# Reading a nanobody interface on the Caulobacter plasmid stabilization protein, one substitution at a time

The target is a plasmid stabilization protein from Caulobacter, and the sequence used here may be only one domain of it. The binder is a 115-residue nanobody. Every structure and every outcome below is computed; nothing has been measured in an assay.

Target sequence: MRVRLAATARRDVLRLADFLQERNPAAAKRAMDAIEAGLLSLSEMAERGYRARLGSMRQLFVPFGRAGYVMQYLVDEGEVVVLRIIHALEDR

Starting nanobody: QVQLQESGGGLVQAGGSLRLSCAASGSKISTNPVTWYRQAPGKQREWVATMFKRGVTLYASSVEGRFTLSRDNAKNTVYLQMNSLKPEDTAVYYCNLLTTEPVYWGQGTQVTVSS

Folding the sequences together gives this model.
Amino acid sequence: MRVRLAATARRDVLRLADFLQERNPAAAKRAMDAIEAGLLSLSEMAERGYRARLGSMRQLFVPFGRAGYVMQYLVDEGEVVVLRIIHALEDR
Amino acid sequence: QVQLQESGGGLVQAGGSLRLSCAASGSKISTNPVTWYRQAPGKQREWVATMFKRGVTLYASSVEGRFTLSRDNAKNTVYLQMNSLKPEDTAVYYCNLLTTEPVYWGQGTQVTVSS
Repeated sequence: MRVRLAATARRDVLRLADFLQERNPAAAKRAMDAIEAGLLSLSEMAERGYRARLGSMRQLFVPFGRAGYVMQYLVDEGEVVVLRIIHALEDR
Repeated sequence: QVQLQESGGGLVQAGGSLRLSCAASGSKISTNPVTWYRQAPGKQREWVATMFKRGVTLYASSVEGRFTLSRDNAKNTVYLQMNSLKPEDTAVYYCNLLTTEPVYWGQGTQVTVSS
């Protein structure tokens, strides 16, 4: 099962990277590493047959620093589609 | 200091293929995300694709299925294989590494796709 980012999630990655690279390049690198770890975690769960309800939005928390990131995703026709990647303090 | 050099651009007919190279020095591609951007005349620079250090790849929707990232860690080089090229792919292509050191944009490599 493959993991794909929707256009919104791809923009989130760029926004987070650009913001951090200007202010703290080391943090930008670590944030991108954390995002990759989250994507690999979703891929591993999908390969092991972990099932989510079709059409329901789910969240994966990815630890980073004192807060982290939330990946909002759904399962659609045999793939995991990541919809948003949001800093945990920005969520809700 | 990290240095990046893009190469492999050129003039190609629509439907053709090109392979771009991003050769790095001063930092390893195996430990840094590598991102490709492009800029067409009169337009803002846009993201094309990213290869993460563990090999996860992401592509802009406009190029997904046509462009493929790969790398050669021994040569410290990332490649962008561009297939089924369209006139709208015409742009200067740039690569960049996210690193803890300052990185300067190079001159890029021109890709021109004729109809």

Residue numbers run sequentially along each chain, so the nanobody numbers are not a standard antibody scheme.

The starting design sits mainly on the target's helices, with one foot on a strand. CDR2 does much of the work. Phe52 packs on the target's Met32 and Glu36, Lys53 forms a salt bridge with Asp33, and Arg54 packs on Glu36 and Leu40. The backbones of Arg54, Gly55 and Val56 all hydrogen-bond to Glu36, while Leu58 packs on Leu5, a strand residue. In CDR1, Asn32 and the backbone of Thr31 hydrogen-bond to Lys29. In CDR3, Leu98 packs on Gln21 and Met32, and Thr100 on Ala26. Framework residue Trp47 covers Arg10 and Leu14. This design is the first reference, and each candidate is compared with the reference of its moment.

## 1. N32V with F52L

This candidate pairs a CDR1 substitution, N32V, with a CDR2 substitution, F52L. Together they are expected to hurt, so the reference stays. In the reference, Asn32 hydrogen-bonds to the target's Lys29, and Phe52 lies against Met32 and Glu36. The model gives no reliable placement for either new side chain. Valine cannot make a side-chain hydrogen bond and leucine has no aromatic ring, which may be part of the cost, but the pair can't be separated.

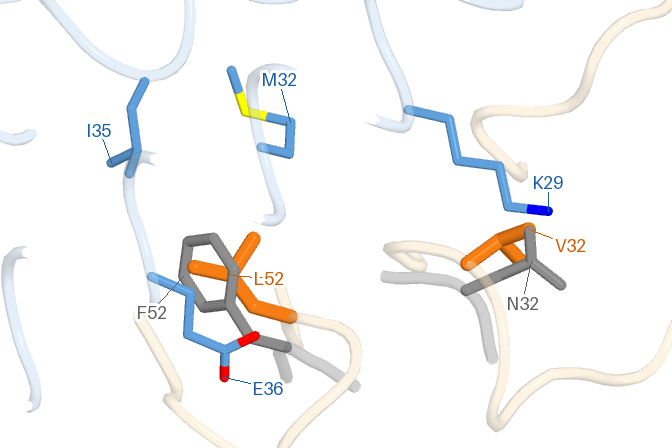
Close-up of F52L and N32V, old side chains gray and new ones orange, with the target's Lys29, Met32, Ile35 and Glu36 in blue. Here and below, any dashes link polar atoms that lie close in one sampled model; the text follows the consensus of the predictions, so the two can differ.

## 2. R54V with L98D

Here R54V in CDR2 is combined with L98D in CDR3. The predicted effect is again harmful, and neither change is kept. Arg54 packs on the target's Glu36 and Leu40, and its backbone hydrogen-bonds to Glu36; Leu98 packs on Gln21 and Met32. The variant's own contacts can't be read with confidence. One plausible factor is charge: R54V removes a positive side chain from beside an acidic residue. How much L98D adds is unknown.

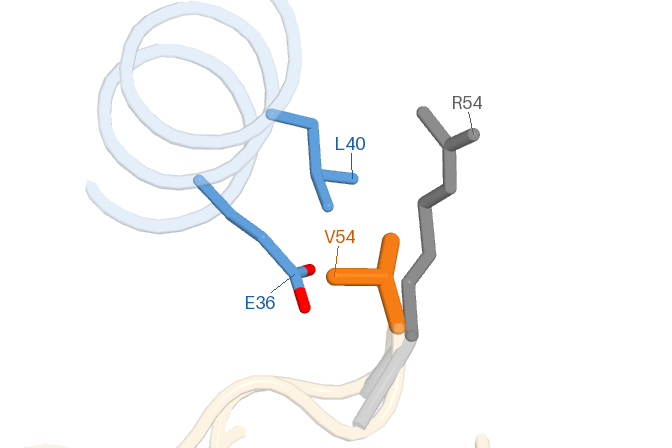
Close-up of R54V laid onto the earlier design's pose, with the target's Glu36 and Leu40.

## 3. R54E, G55R and Y59R

All three substitutions fall in CDR2: R54E, G55R and Y59R. The candidate is expected to bind less well than the reference, which carries on unchanged. Arg54 and Gly55 both meet Glu36 on the target, and Tyr59 only grazes Arg10. The pose is too uncertain to show where the new side chains go. Still, R54E sets acid near acid and Y59R sets base near base, so like-charge repulsion is a reasonable suspicion for the set.

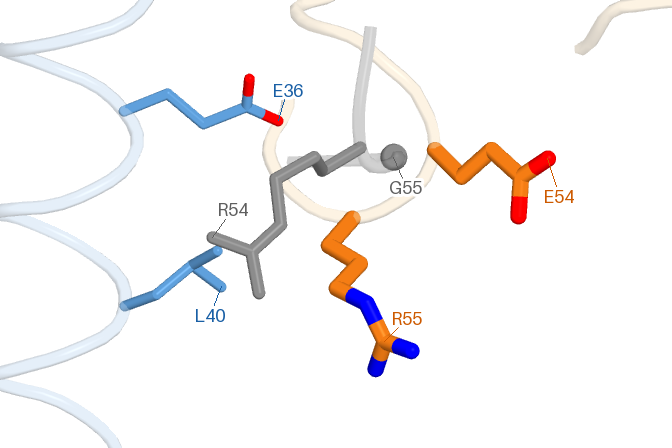
Close-up of R54E and G55R, with the target's Glu36 and Leu40.

## 4. K53Y, T99S and T100W

This one joins K53Y in CDR2 to T99S and T100W in CDR3. It is expected to hurt, and the reference holds. Lys53 packs on the target's Asp33 and forms a salt bridge with it, Thr99 has slight contact with Pro25, and Thr100 packs on Ala26. Tyrosine carries no positive charge to offer Asp33, which may matter here. With no trustworthy pose for the variant, the share owed to the bulky tryptophan at 100 stays open.

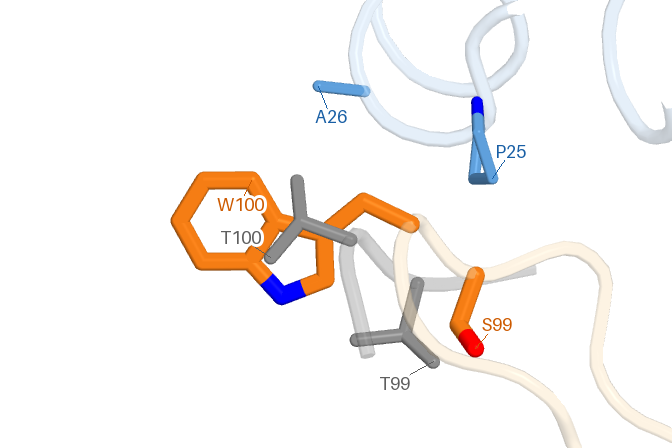
Close-up of T100W and T99S, with the target's Pro25 and Ala26.

## 5. F52K, R54N and L98M

The substitutions are F52K and R54N in CDR2, plus L98M in CDR3. Predicted binding gets worse, so none of them is adopted. Phe52 and Leu98 both pack on the target's Met32, and Arg54 covers Glu36 and Leu40. The new contacts are not resolved with any confidence. The likeliest inference concerns F52K, which swaps a greasy ring for a charged chain where the reference touches methionine. L98M is mild by comparison, but nothing here tests it alone.

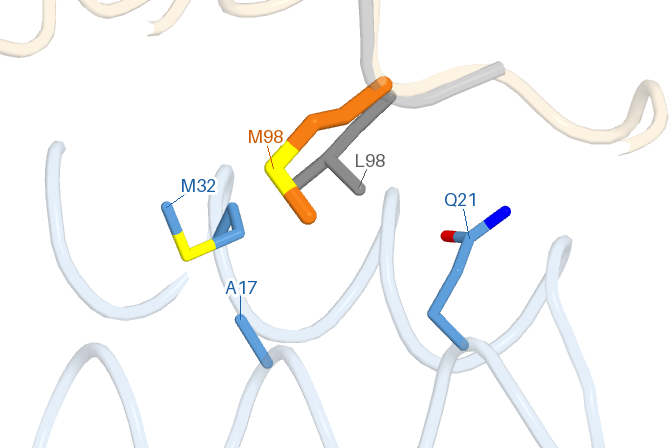
Close-up of L98M laid onto the earlier design's pose, with the target's Ala17, Gln21 and Met32.

## 6. K53W, L58M and T100I

Three loop positions change: K53W and L58M in CDR2, and T100I in CDR3. The combination is expected to hurt, and the reference remains in place. Before the change, Lys53 is paired with the target's Asp33, Leu58 packs on Leu5, and Thr100 packs on Ala26. No dependable pose emerges afterwards. As with K53Y, the acid at Asp33 would be left without its positive partner, which could explain part of the loss.

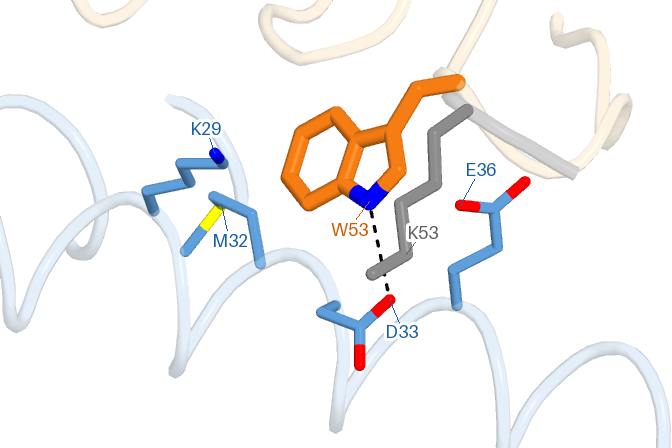
Close-up of K53W, with the target's Lys29, Met32, Asp33 and Glu36.

## 7. F52Y, K53I and Y59F

CDR2 takes all three changes: F52Y, K53I and Y59F. Once more the prediction is unfavorable, and the reference is kept. Phe52 sits on the target's Met32 and Glu36, Lys53 on Asp33, and Tyr59 just reaches Arg10. Isoleucine, like the aromatic residues tried at 53, cannot form the salt bridge with Asp33. That is a sensible partial reason, though the model does not place the new side chains reliably and F52Y may contribute too.

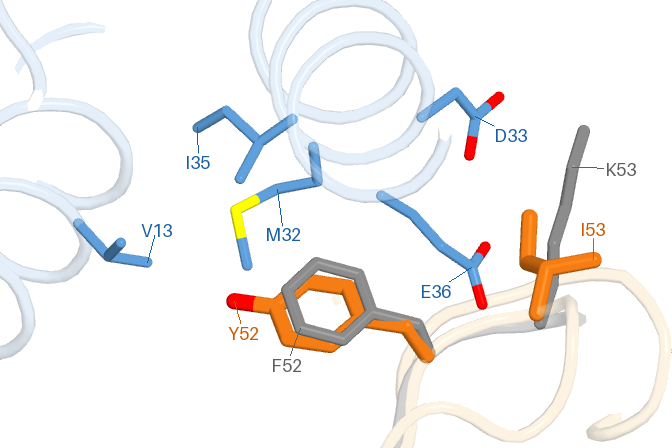
Close-up of F52Y and K53I laid onto the earlier design's pose, with the target's Val13, Met32, Asp33, Ile35 and Glu36.

## 8. V56F with T100D

V56F in CDR2 comes together with T100D in CDR3. This candidate is expected to help, and both substitutions enter the new reference. Val56 packs on the target's Glu36 and Leu40. Phe56 instead covers Val3, Leu5, Glu36 and Leu39, while its backbone keeps the hydrogen bond to Glu36. The larger hydrophobic ring probably suits this greasy patch. Asp100 still packs on Ala26, as threonine did. The backbone of Lys53 gains a hydrogen bond to Glu36, while Asn32 loses its bond to Lys29. The two edits were not tested apart.

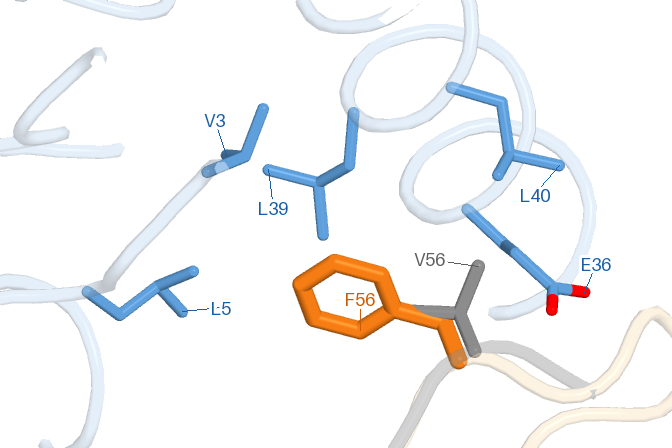
Close-up of V56F, with the target's Val3, Leu5, Glu36, Leu39 and Leu40.

## 9. L58R with L98S

L58R in CDR2 and L98S in CDR3 are expected to hurt badly, so the reference from the previous candidate stands. In it, Leu58 packs on the target's Leu5 and Val13, and Leu98 touches Gln21, Ala28, Lys29 and Met32. The variant has no pose worth interpreting. Arginine at 58 would bring positive charge to a hydrophobic spot that also has Arg10 nearby, a poor match on simple grounds. Serine at 98 offers much less surface, so either change could be costly.

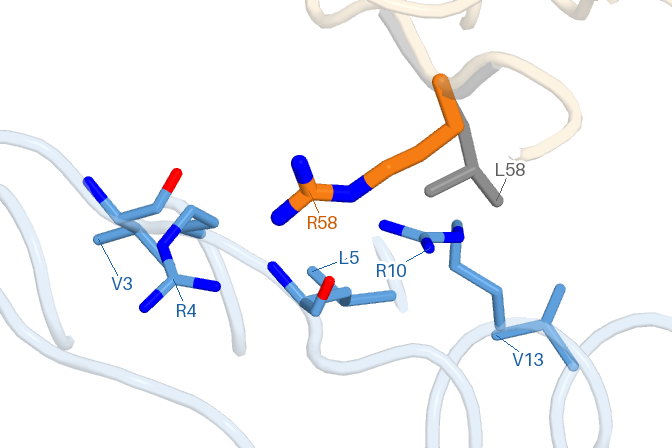
Close-up of L58R laid onto the earlier design's pose, with the target's Val3, Arg4, Leu5, Arg10 and Val13.

## 10. L58E

L58E stands alone, which makes it more informative. It is expected to hurt by a large margin, and leucine stays. Leu58 packs on the target's Leu5 and Val13, both hydrophobic. Although the model can't place glutamate with confidence, the likely problem is a charged side chain where the neighbors call for a greasy one. A nearby Arg10 evidently does not rescue the acid in the prediction.

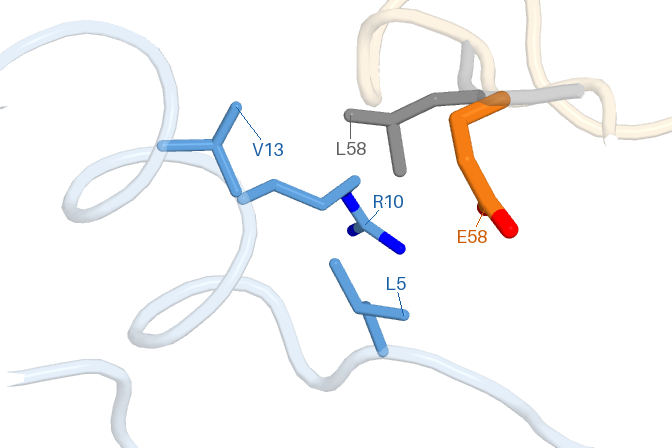
Close-up of L58E laid onto the earlier design's pose, with the target's Leu5, Arg10 and Val13.

## 11. R54V

R54V now appears by itself, and the predicted loss is large. Arg54 is retained. Its side chain packs on the target's Glu36 and Leu40, and its backbone hydrogen-bonds to Glu36. Valine is shorter and uncharged, so it gives up both the reach and the positive charge that fit beside Glu36. That is an inference, since the variant's pose is unclear, but this time no second substitution shares the blame.

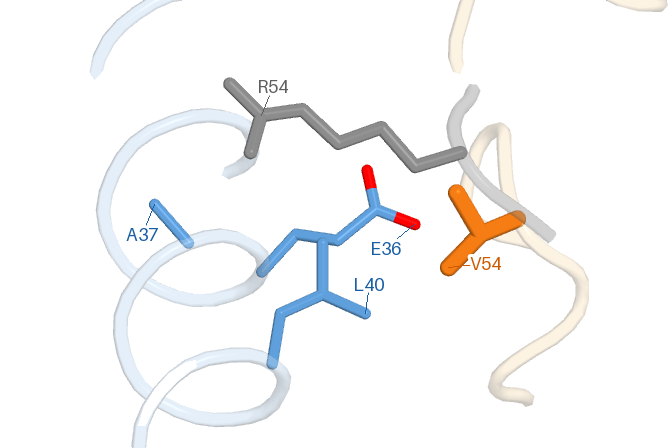
Close-up of R54V, with the target's Glu36, Ala37 and Leu40.

## 12. G55K with T99W

This candidate combines G55K in CDR2 with T99W in CDR3. A large loss is predicted, and the reference does not move. Gly55 meets the target only through a backbone hydrogen bond to Glu36, and Thr99 has slight contact with Pro25 and Lys29. The model finds no firm placement for the two larger side chains. Bulk at one or both positions may be hard to accommodate, but the contacts do not show which one matters.

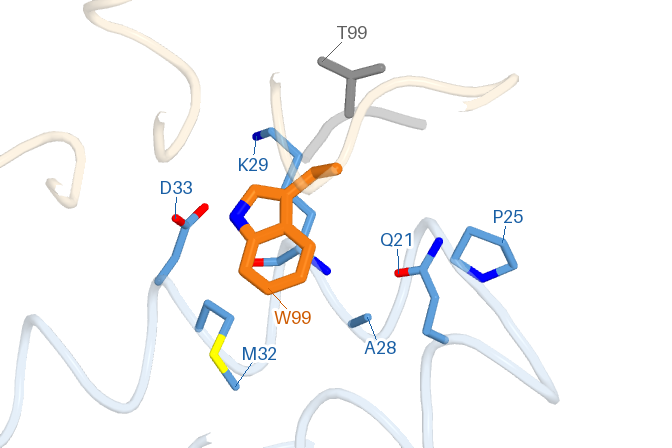
Close-up of T99W laid onto the earlier design's pose, with the target's Gln21, Pro25, Ala28, Lys29, Met32 and Asp33.

## 13. L98R

L98R, a single CDR3 substitution, is expected to help by a wide margin and joins the reference. Leu98 packs on the target's Gln21, Ala28, Lys29 and Met32. Arg98 gives up some of that packing, keeps Met32, and adds a hydrogen bond to Gln21. A long side chain with a polar end plausibly suits this mixed surface better than a purely greasy one. Elsewhere, the binder's Pro33 now packs on Lys29 and Met32, while Asp100 loses its packing on Ala26.

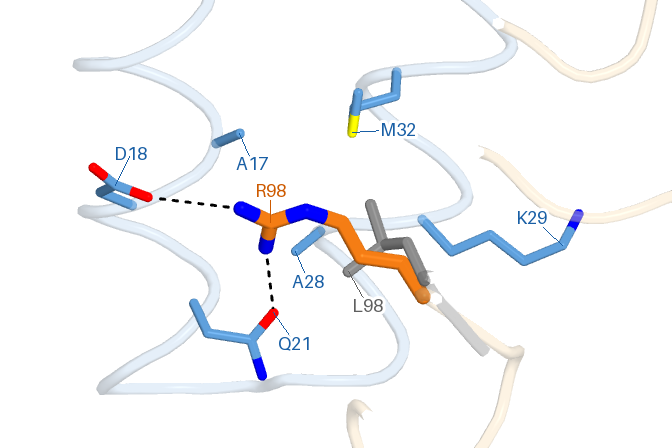
Close-up of L98R, with the target's Ala17, Asp18, Gln21, Ala28, Lys29 and Met32.

## 14. R54Y, G55R and F56V

Three neighbors in CDR2 change: R54Y, G55R and F56V. The set is expected to hurt, so all three are dropped. This time the pose is readable. Tyr54 keeps arginine's contacts with the target's Glu36 and Leu40, and the backbone bonds to Glu36 survive at all three positions. Val56, however, covers only Glu36 and Leu40, without the phenylalanine's reach to Val3, Leu5 and Leu39. The salt bridge from Lys53 to Asp33 also disappears. Less hydrophobic cover is one likely reason among several.

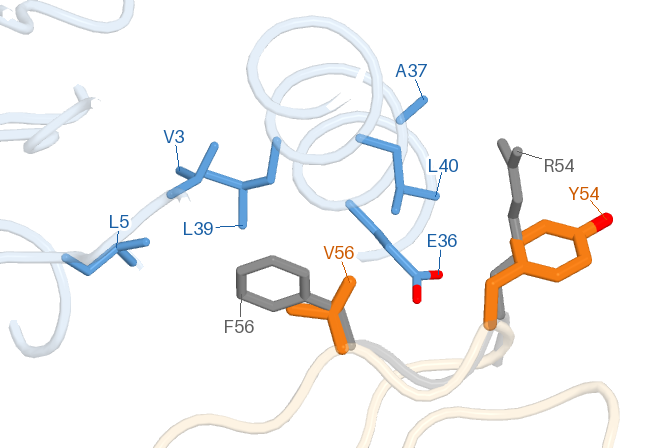
Close-up of F56V and R54Y, with the target's Val3, Leu5, Glu36, Ala37, Leu39 and Leu40.

## 15. N32I with L58T

N32I in CDR1 and L58T in CDR2 are expected to hurt severely; the reference keeps asparagine and leucine. By now Asn32 makes only slight contact with the target's Lys29, whereas Leu58 still packs on Leu5 and Val13. Threonine is smaller and more polar than leucine, which probably weakens that hydrophobic contact. The variant's pose is not reliable enough to confirm it, and N32I can't be cleared.

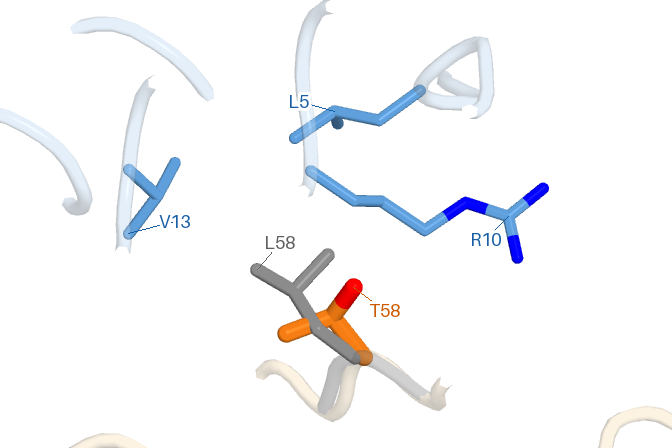
Close-up of L58T laid onto the earlier design's pose, with the target's Leu5, Arg10 and Val13.

## 16. G55V with P102K

G55V in CDR2 and P102K in CDR3 are expected to help, and both are carried forward. Gly55 offers the target's Glu36 a backbone hydrogen bond; Val55 keeps it and packs on Leu40, a sensible match of greasy with greasy. Pro102 has no steady contact, and Lys102 gains only slight ones with Gln21 and Pro25. Phe52 adds packing on Val13 and Ile35. In exchange, Phe56 trades Leu5 for Leu40, and the backbone of Lys53 loses its bond to Glu36. Neither edit can claim the gain alone.

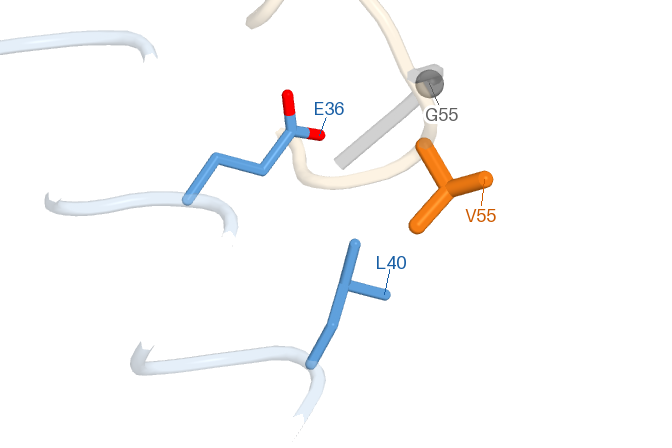
Close-up of G55V, with the target's Glu36 and Leu40.

## 17. T31D, V55G and L58F

The substitutions are T31D in CDR1, with V55G and L58F in CDR2; V55G restores the original glycine. The candidate is expected to help, and all three become part of the reference. Phe58 packs on the target's Leu5 and Val13 as leucine did, and adds Arg10. Its larger ring is a likely contributor. Asp31 keeps the backbone hydrogen bond to Lys29. Gly55 loses valine's contact with Leu40, yet Phe56 returns to Leu5, Phe52 reaches Leu39, and the backbone of Lys53 bonds to Glu36 again.

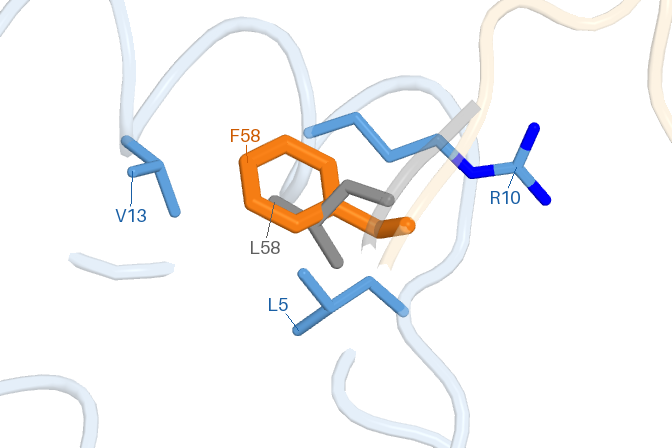
Close-up of L58F, with the target's Leu5, Arg10 and Val13.

## 18. D31Y

D31Y, alone in CDR1, is expected to make no real difference, and the reference keeps aspartate. Both residues contact the target in the same way, through a backbone hydrogen bond to Lys29. Since that bond does not depend on the side chain, it makes sense that an acid and an aromatic residue come out level.

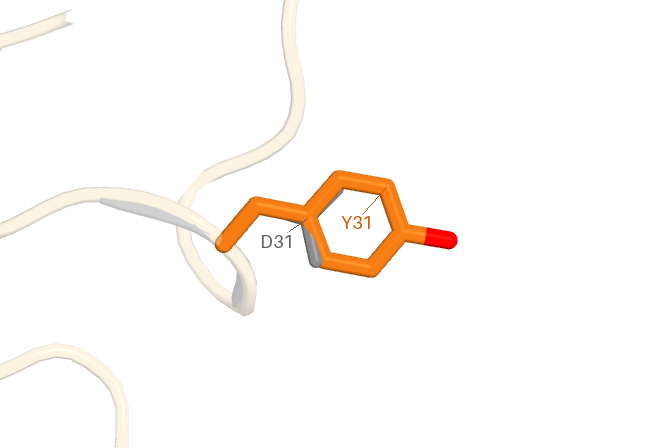
Close-up of D31Y; no target residue is close enough to be drawn.

## The final design

The best design is the one carrying T31D, V56F, L58F, L98R, T100D and P102K relative to the start, with Gly55 back in place. It is predicted to bind far better than the starting design, and its modelled interface is confident.

Final nanobody: QVQLQESGGGLVQAGGSLRLSCAASGSKISDNPVTWYRQAPGKQREWVATMFKRGFTFYASSVEGRFTLSRDNAKNTVYLQMNSLKPEDTAVYYCNLRTDEKVYWGQGTQVTVSS

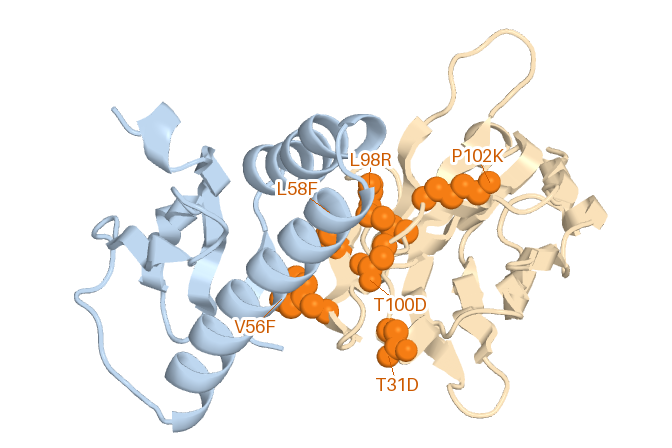
The whole final complex, target pale blue and binder pale orange, with the side chains that differ from the start shown as orange spheres.

In this model, Arg98 forms a salt bridge with the target's Asp18 as well as its hydrogen bond to Gln21. The backbones of Asp100 and Ala26 are hydrogen-bonded to each other. Arg10 is held by Ser61 and Glu64 from the framework. One blemish remains: Lys53 sits near Lys29, a like charge, even as it pairs with Asp33.

## What this target wants from a binder

The predictions favor a CDR2 that is greasy at its edges and positively charged in the middle. Position 58 needs a large hydrophobic side chain against Leu5 and Val13. Phenylalanine arrives in a helpful set, glutamate alone is predicted to be very costly, and arginine and threonine fare badly in company. Position 56 also appears to favor phenylalanine, though it was never tested alone. At 52, keep phenylalanine: leucine, lysine and tyrosine all appear only in losing combinations, so the case is suggestive.

Keep arginine at 54, beside Glu36 and Leu40; valine alone is predicted to hurt badly there. Keep lysine at 53 for Asp33, with the caution that its replacements were always tested in groups. Position 55 works mainly through its backbone. Glycine serves well and valine is tolerated in one helpful pair, while arginine and lysine appear only in losing sets.

In CDR3, the clearest lesson is arginine at 98, where Gln21 and Asp18 reward a long, positively charged side chain. Aspartate at 100 sits in the best design, but its own effect is unproven. Position 31 seems free to vary, at least between aspartate and tyrosine. Above all, avoid charge at 58 and avoid losing the positive charge at 54.